# Mutating an antibody Fv against a PaaI family thioesterase

The surface covered by this antibody Fv was a patch of loops, with a little strand and helix, on a PaaI family thioesterase from Pseudomonadota. All structures and binding effects here were computed, and confirming them would take experiments.

Target sequence: MDRPVPPEGWKAMEFPGLIGRLGPLLSQRNGDGWRYGLVVEPMHTNVLGIVHGGTLMTLLDQTATLEAVWRTRERSIVTISMTTRFLGAGRLGDLLVGEGRLTKVTRSLIFLEAAISAGGEPVADASVIMKRTGTGGKE

Starting Fv: VH: EVQLLESGGGLVQPGGSLRLSCAASGFTLNSRIMGWVRQAPGKGLEWVSSIITRAGYTYYADSVKGRFTISRDNSKNTLYLQMNSLRAEDTAVYYCAKIAVPGSKNDKGYWGQGTLVTVSS VL: DIQMTQSPSSLSASVGDRVTITCRASQYIGIMLNWYQQKPGKAPKLLIYSTSILQSGVPSRFSGSGSGTDFTLTISSLQPEDFATYYCQQLGTPKFTFGQGTKVEIK

Structure prediction before any mutation:
């Protein structure tokens, strides 16, 4: 079983489920935050050989989730809305880089922007809304 | 002009080691899929190993896994194949290649001219 | 691993003939297939990538088609310089395996 060594400056993250199967997801410290990476392998591509829209949406969702957890320390969250734009093709062998930005936090909602690039060029972005679960006690 | 130039082949005894090099010119190795392909005398092409050069992710044929190591130095625009524990069945011409991938109208595949590796006592 | 099976193993044809070579993948690979030509004593060269896209400089008599598991290379009018062995290669998995080759001999 081949286990890839992360690119210089990146660390592999361990996740169960979908992310682990598509992974390894990579992380890199970026200022006071993080950015995330995925190396494109054949399993990430569609029948046309470019990165599947579903792969991009999965990476956008995970990027937003990790940014939300990092900034708010809330781990009990679910995505309730994601509006995605597909801006360019990712290709086999690209390093996809995801960055998230928290835009607003309310009592029950977290609003984020997430973007994916390859080699500095835009590939996809999304506006994301997450809901805090199991913590919303009333007064 | 694009060129891939292999070197480092030669005669080696079973159990020995060789390191092949592939110098690329006319394109930047970074963010390419590169590979080694071999051809035994009178036989077809056999994929040996590939690397995603930006990320350093490597893949190997089962027949060479654990014995061969592909690597690159992007600053020298050079690909390598370290071959250890060589066997007679590793005797072949070894080609360095850039693999053309879907999704780019301008992608191109290139091959070197090959370097002969002979494993014989 | 994905196994690639080419057919026929060899063929003889005359200048001007239409030649068809097939390649079958053991698993679905979409359009992730390249075709190569190798002349005796020479390195291979890329003819077609992504099933049907000709590399620049390749004559238009070469064409590729197919998807999924079944792929075809066609030479519409065989020329003397087309005497060579032809290989398919899949990129549907990271182990980019080749077919066993088809030798085209000109009568």
């Amino acid at each position: 079983m081949d286990r890839p060594v992360p690119p210089e400056g990146w660390k592999a993250m361990e996740f169960p489920g979908l992310i682990g199967r598509l992974g390894p997801l990579l992380s890199q410290r970026n200022g006071d935050g993080w950015r995330y990476g995925l190396v494109v392998e054949p399993m990430h591509t569609n029948v046309l050989g470019i990165v599947h829209g579903g792969t991009l949406m999965t990476l956008l969702d995970q990027t937003a989730t990790l940014e939300a957890v990092w900034r708010t320390r809330e781990r009990s969250i679910v995505t309730i809305s994601m509006t995605t734009r597909f801006l360019g093709a990712g290709r086999l062998g690209d390093l996809l880089v995801g960055e998230g930005r928290l835009t607003k936090v309310t009592r029950s909602l977290i609003f984020l922007e997430a973007a994916i690039s390859a080699g500095g060029e835009p590939v996809a972005d999304a506006s994301v809304i997450m809901k805090r679960t199991g913590t919303g006690g009333k007064e | 002009e694009v060129q891939l130039l292999e070197s480092g082949g030669g005669l080696v005894q079973p159990g020995g080691s060789l390191r092949l090099s592939c110098a690329a010119s006319g394109f930047t190795l970074n963010s390419r899929i590169m590979g080694w392909v071999r051809q035994a005398p009178g036989k077809g092409l056999e994929w040996v190993s590939s690397i995603i050069t930006r990320a350093g992710y490597t893949y190997y044929a089962d027949s060479v896994k654990g014995r061969f190591t592909i690597s690159r130095d992007n600053s020298k625009n050079t690909l390598y194949l370290q071959m250890n524990s060589l066997r007679a069945e590793d005797t072949a011409v070894y080609y360095c290649a850039k693999i053309a991938v879907p999704g780019s109208k301008n992608d191109k595949g290139y091959w070197g001219q090959g370097t002969l590796v002979t494993v014989s006592s | 691993d994905i196994q690639m099976t080419q057919s026929p193993s060899s063929l003889s044809a005359s200048v001007g003939d239409r030649v068809t070579i097939t390649c079958r993948a053991s698993q679905y690979i979409g359009i992730m297939l390249n075709w190569y030509q190798q002349k005796p004593g020479k390195a291979p060269k890329l003819l077609i990538y992504s099933t049907s896209i000709l590399q620049s400089g390749v004559p238009s008599r070469f064409s590729g088609s197919g998807s999924g598991t079944d792929f075809t290379l066609t030479i519409s009018s065989l020329q003397p310089e087309d005497f060579a062995t032809y290989y398919c290669q899949q990129l549907g998995t990271p182990k980019f395996t080749f077919g066993q080759g088809t030798k085209v001999e000109i009568k």

Residues are numbered sequentially along each chain, without an antibody numbering scheme. Each round mutated the best design so far, called the parent, and was compared with it. The starting Fv could not be placed reliably on the target.

## Round 1: heavy-chain K105R

Heavy-chain K105R gave a predicted loss in affinity. This CDR-H3 mutation kept the positive charge but spread it over a broader group. Neither version had a trustworthy bound structure, so contacts could not explain the loss, and the mutation was dropped.

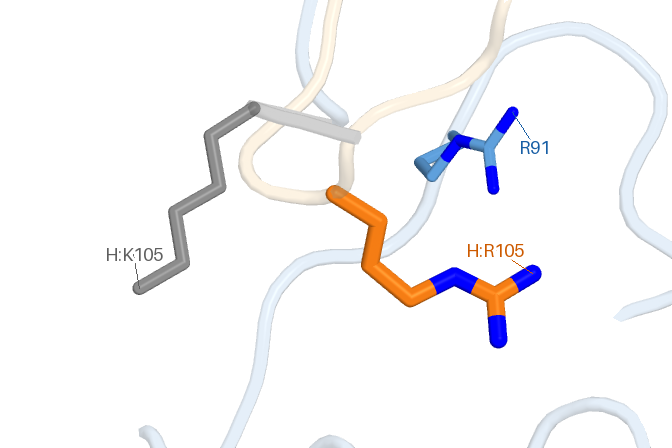
Heavy-chain K105R near target R91, with the old binder overlaid on the new pose, the old side chain in gray, the new one in orange and the target in blue. In every panel, a dashed line is a polar contact in that particular model; the discussion ignores those that don't recur across predictions.

## Round 2: light-chain L91M

With light-chain L91M, the Fv was expected to grip the target more loosely than the parent did. A branched CDR-L3 side chain became a more flexible, unbranched one. The binding mode stayed uncertain, leaving the cause unknown, and leucine was kept.

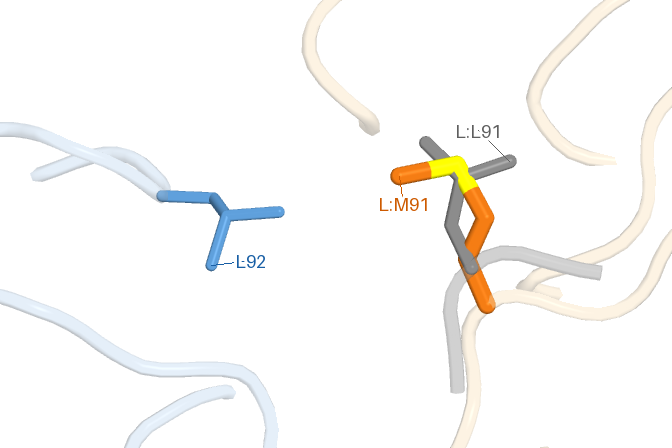
Light-chain L91M shown with target L92.

## Round 3: heavy-chain R54A

For heavy-chain R54A, computed binding improved greatly. The Fv now settled into a defined position, with the new CDR-H2 alanine just grazing target P7. So slight a contact seemed unlikely to account for the gain. More plausibly, arginine's bulk or charge had hindered the loop's approach to a nonpolar patch. This variant became the parent.

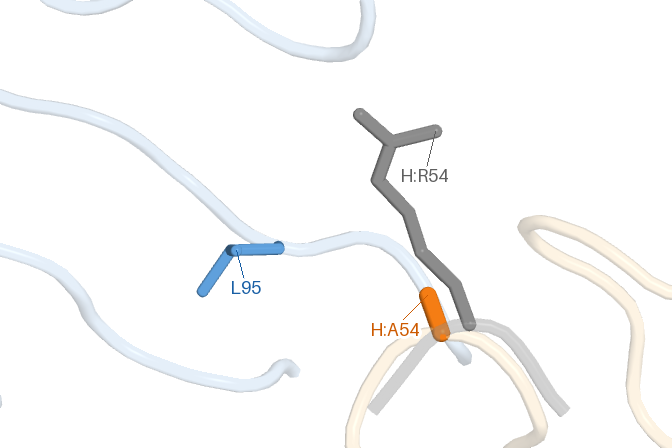
Heavy-chain R54A shown with target L95.

## Round 4: heavy-chain S104D/light-chain M32Q

Upon heavy-chain S104D/light-chain M32Q, the complex was predicted to form less readily. In CDR-H3, serine had only brushed target R91, whereas aspartate lay against it and formed a salt bridge. In CDR-L1, glutamine kept methionine's contact with target G49. Heavy-chain Y57 also gained contact with target E41.

These contacts did not explain the loss. The cost of stripping water from more polar side chains may have outweighed the salt bridge, but neither mutation was tested alone. Both were discarded.

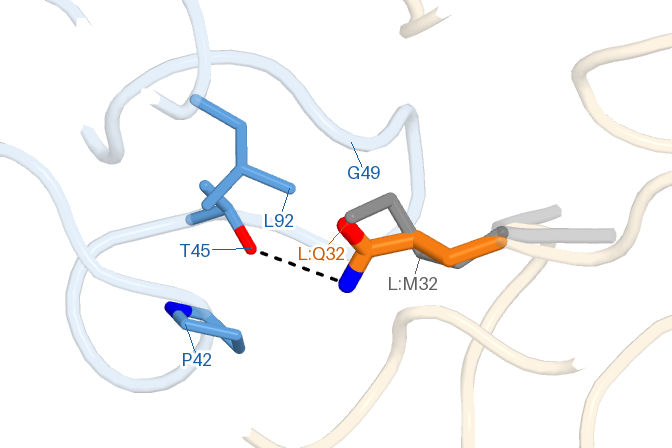
Light-chain M32Q among target P42, T45, G49 and L92.

## Round 5: heavy-chain A55V/P102T

According to the predictions, heavy-chain A55V/P102T likely diminished binding severely. In the parent, A55 of CDR-H2 had rested on target V39, and P102 of CDR-H3 on target G49. The variant lost its defined placement. Valine may have crowded a snug site, or threonine may have loosened a loop that proline held in shape. The parent stayed.

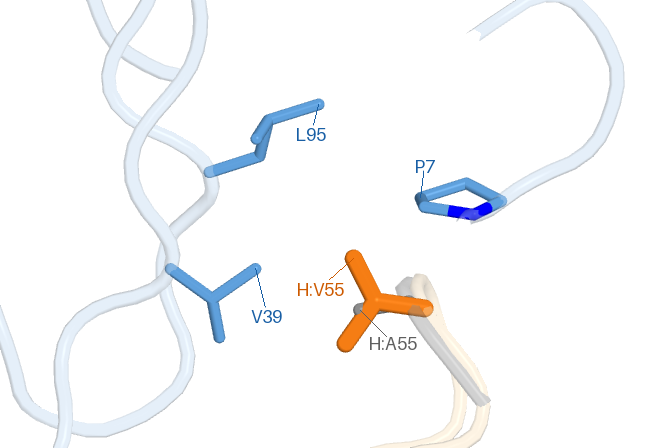
Heavy-chain A55V with target P7, V39 and L95.

## Round 6: light-chain G92P

Light-chain G92P was predicted to leave the Fv a far poorer binder than the parent. The CDR-L3 glycine had made only glancing contact with target P42, yet with proline no dependable complex emerged. Glycine allows backbone angles that proline forbids, so a distorted loop was a plausible cause. Glycine was retained.

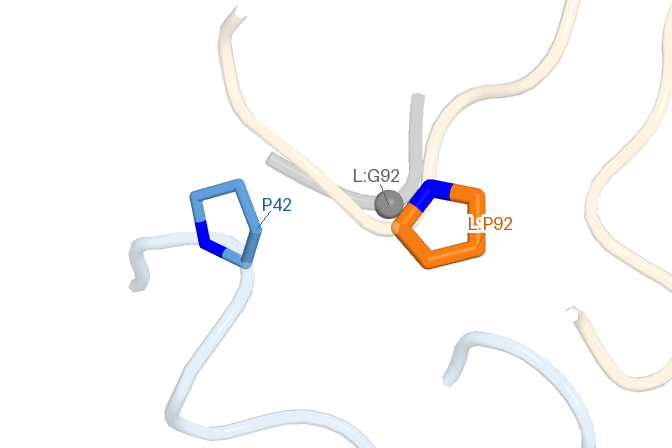
Light-chain G92P beside target P42.

## Round 7: heavy-chain Y57L/G103M

Heavy-chain Y57L/G103M produced a large computed loss in affinity. Y57 in CDR-H2 had lain against target P4 and V39, while G103 in CDR-H3 had skimmed target I50 and R91. Afterward, the Fv could not be positioned with confidence. Losing the flat aromatic ring, adding bulk at the glycine, or both could have been responsible. Neither mutation was kept.

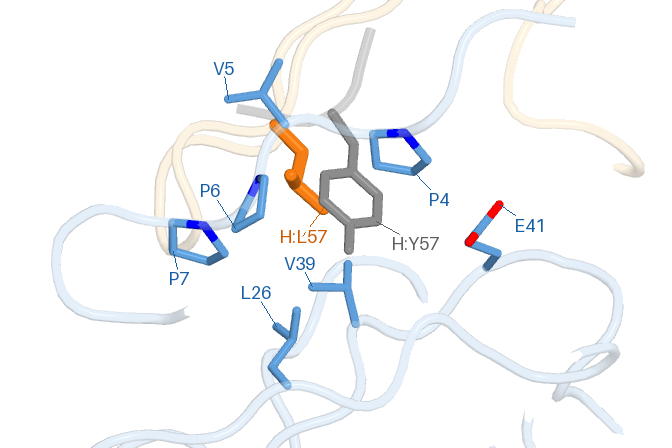
Heavy-chain Y57L with target P4 through P7, L26, V39 and E41.

## Round 8: heavy-chain P102E/light-chain L91K

Once heavy-chain P102E/light-chain L91K was made, the modelled grip was far looser than the parent's. The proline had sat against target G49, and the leucine had lightly touched target P42 and L92. The variant had no reliable bound arrangement. Both mutations put charge into largely nonpolar surroundings, which was probably costly, though their effects could not be separated. The pair was dropped.

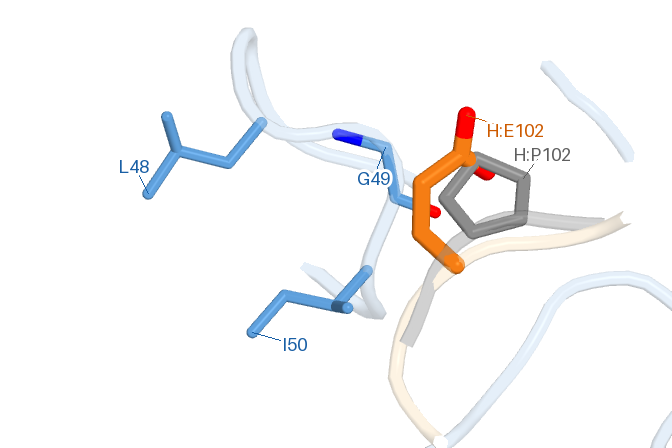
Heavy-chain P102E near target L48, G49 and I50.

## Round 9: light-chain Y28F

With light-chain Y28F, predicted binding held about steady. The CDR-L1 tyrosine had scarcely reached target V47, while phenylalanine made fuller contact with it. The hydroxyl appeared dispensable, but the closer fit brought no clear benefit, so the parent remained.

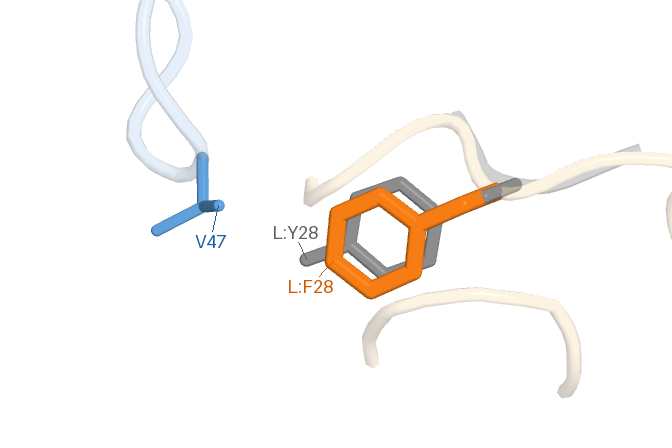
Light-chain Y28F next to target V47.

## Round 10: heavy-chain Y57W/light-chain P94L

Upon heavy-chain Y57W/light-chain P94L, the complex was expected to form more readily. Tryptophan kept tyrosine's contacts with target P4 and V39, added P24 and E41, and hydrogen-bonded to the backbone of target V5. In CDR-L3, leucine kept proline's contact with target P42 and extended to E41 and L92. Meanwhile, heavy-chain Y59 lost its hydrogen bond to target E41.

An indole offers both a broad face for prolines to lie against and an NH donor, and leucine reaches farther than proline. The wider coverage probably outweighed the lost bond, although neither mutation could be credited alone. The double mutant became the parent.

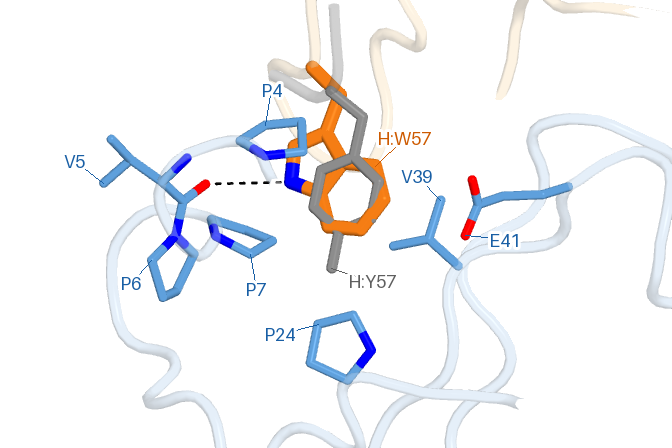
Heavy-chain Y57W with target P4 through P7, P24, V39 and E41.

## Round 11: light-chain L91W

By the computed estimate, light-chain L91W likely weakened binding. Leucine had only grazed target P42 and L92. Tryptophan pressed more fully against target L92, but light-chain M32 lost its contact with target G49. The large ring may have made room for itself at a neighbour's expense, and it was not carried forward.

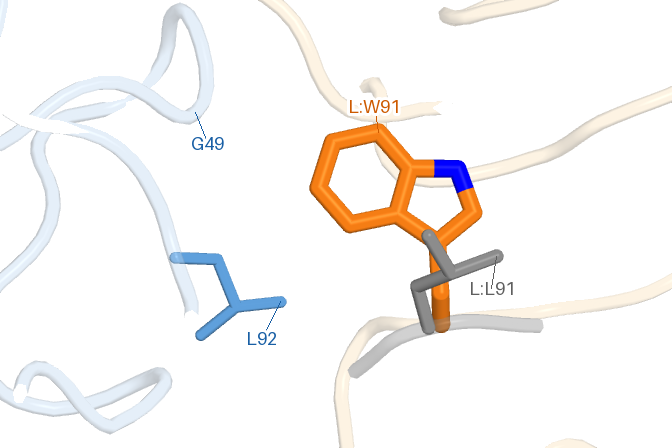
Light-chain L91W with target G49 and L92.

## Round 12: heavy-chain I52L

Heavy-chain I52L was predicted to make the Fv a better binder than the parent. The CDR-H2 isoleucine had contacted target V39 and G93, and leucine kept only G93. The new interactions appeared in CDR-H3, where heavy-chain S104 settled against target R91 and heavy-chain D107 formed a salt bridge with it. Moving the side chain's branch point may have let the Fv seat itself a little differently. This variant became the parent.

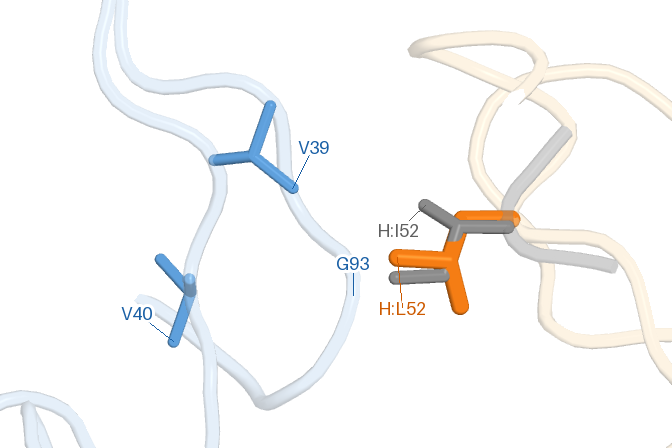
Heavy-chain I52L with target V39, V40 and G93.

## Round 13: light-chain L94F

Light-chain L94F showed essentially no change in computed affinity. Phenylalanine kept leucine's contacts with target E41, P42 and L92 and added G93, but heavy-chain W57 lost touch with target E41. The gain and loss may have cancelled, and leucine stayed.

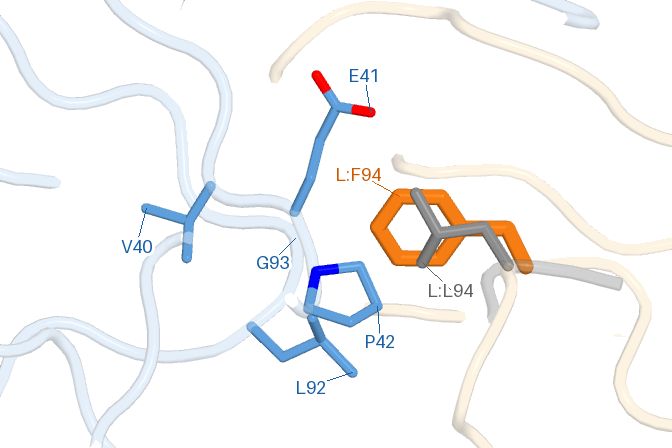
Light-chain L94F among target V40, E41, P42, L92 and G93.

## Round 14: heavy-chain K105R/light-chain K95R

With heavy-chain K105R/light-chain K95R, the Fv was expected to hold the target about as tightly as the parent did. Neither position, in CDR-H3 and CDR-L3 respectively, made lasting target contact before or after, although heavy-chain S104 slipped away from target R91. The loss predicted for K105R in round 1 did not recur with this different parent and accompanying mutation. The pair was not adopted.

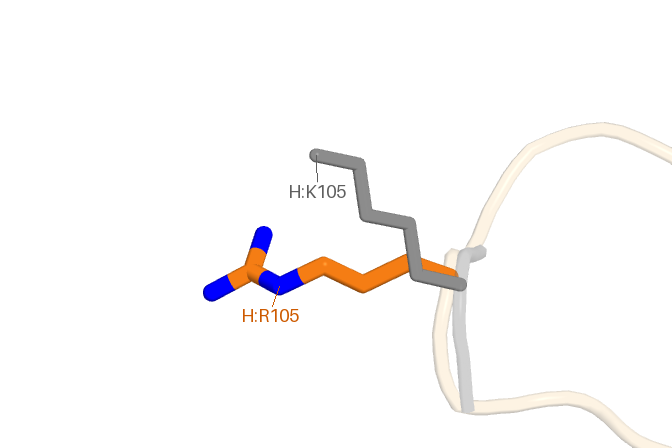
Heavy-chain K105R, with no target residue near enough to draw.

## Round 15: light-chain L91I

For light-chain L91I, modelled binding stayed about level. Isoleucine kept leucine's faint contact with target L92 and lost the equally faint one with P42. Given the methionine, lysine and tryptophan variants, this position seemed to suit a medium-sized, branched, nonpolar side chain. The parent was kept.

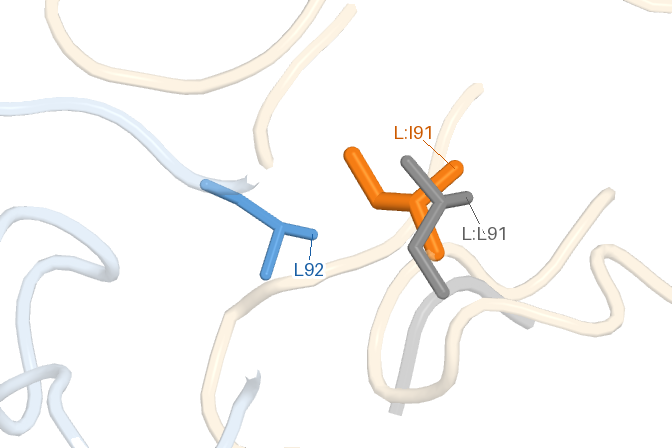
Light-chain L91I beside target L92.

## The resulting Fv and what the target wants

The best design came from round 12 and carried heavy-chain I52L/R54A/Y57W with light-chain P94L. It was predicted to bind far better than the starting Fv, with moderate confidence in the modelled interface.

Final Fv: VH: EVQLLESGGGLVQPGGSLRLSCAASGFTLNSRIMGWVRQAPGKGLEWVSSILTAAGWTYYADSVKGRFTISRDNSKNTLYLQMNSLRAEDTAVYYCAKIAVPGSKNDKGYWGQGTLVTVSS VL: DIQMTQSPSSLSASVGDRVTITCRASQYIGIMLNWYQQKPGKAPKLLIYSTSILQSGVPSRFSGSGSGTDFTLTISSLQPEDFATYYCQQLGTLKFTFGQGTKVEIK

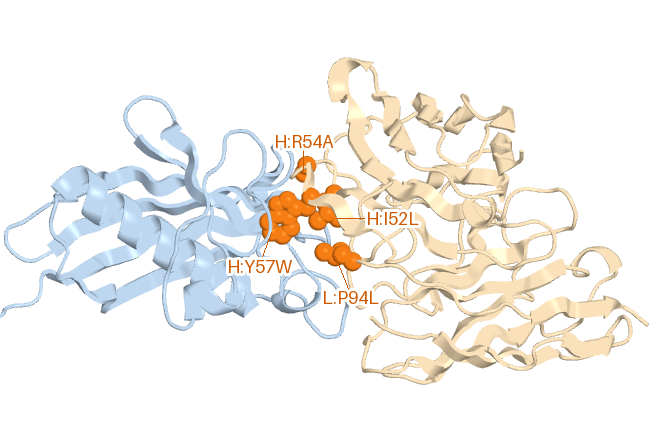
The whole final complex, with the target in pale blue, the Fv in pale orange and the side chains that differ from the start as orange spheres.

In heavy-chain CDR-H2, the predictions favored leucine at 52, small side chains at 54 and 55, and a large aromatic at 57 against target P4, P24, V39 and E41. On the light chain, they favored leucine or phenylalanine at 94, spanning target E41, P42 and L92, with the caveat that positions 57 and 94 improved only as a pair.

Nonpolar side chains carried much of the remaining interface. Heavy-chain I33 and V101 and light-chain M32 gathered around target L92, while light-chain I31 and heavy-chain P102 covered target L48 and G49. Salt bridges linked heavy-chain D107 to target R91 and heavy-chain framework K65 to target D2. Heavy-chain R32 lay near target R91, a possible repulsion that went untested.

The predictions argued against arginine at heavy-chain 54, proline at light-chain 92, and methionine or tryptophan at light-chain 91. Less directly, paired mutations cautioned against enlarging heavy-chain A55 or G103, replacing heavy-chain P102, or putting charge at the nonpolar contacts.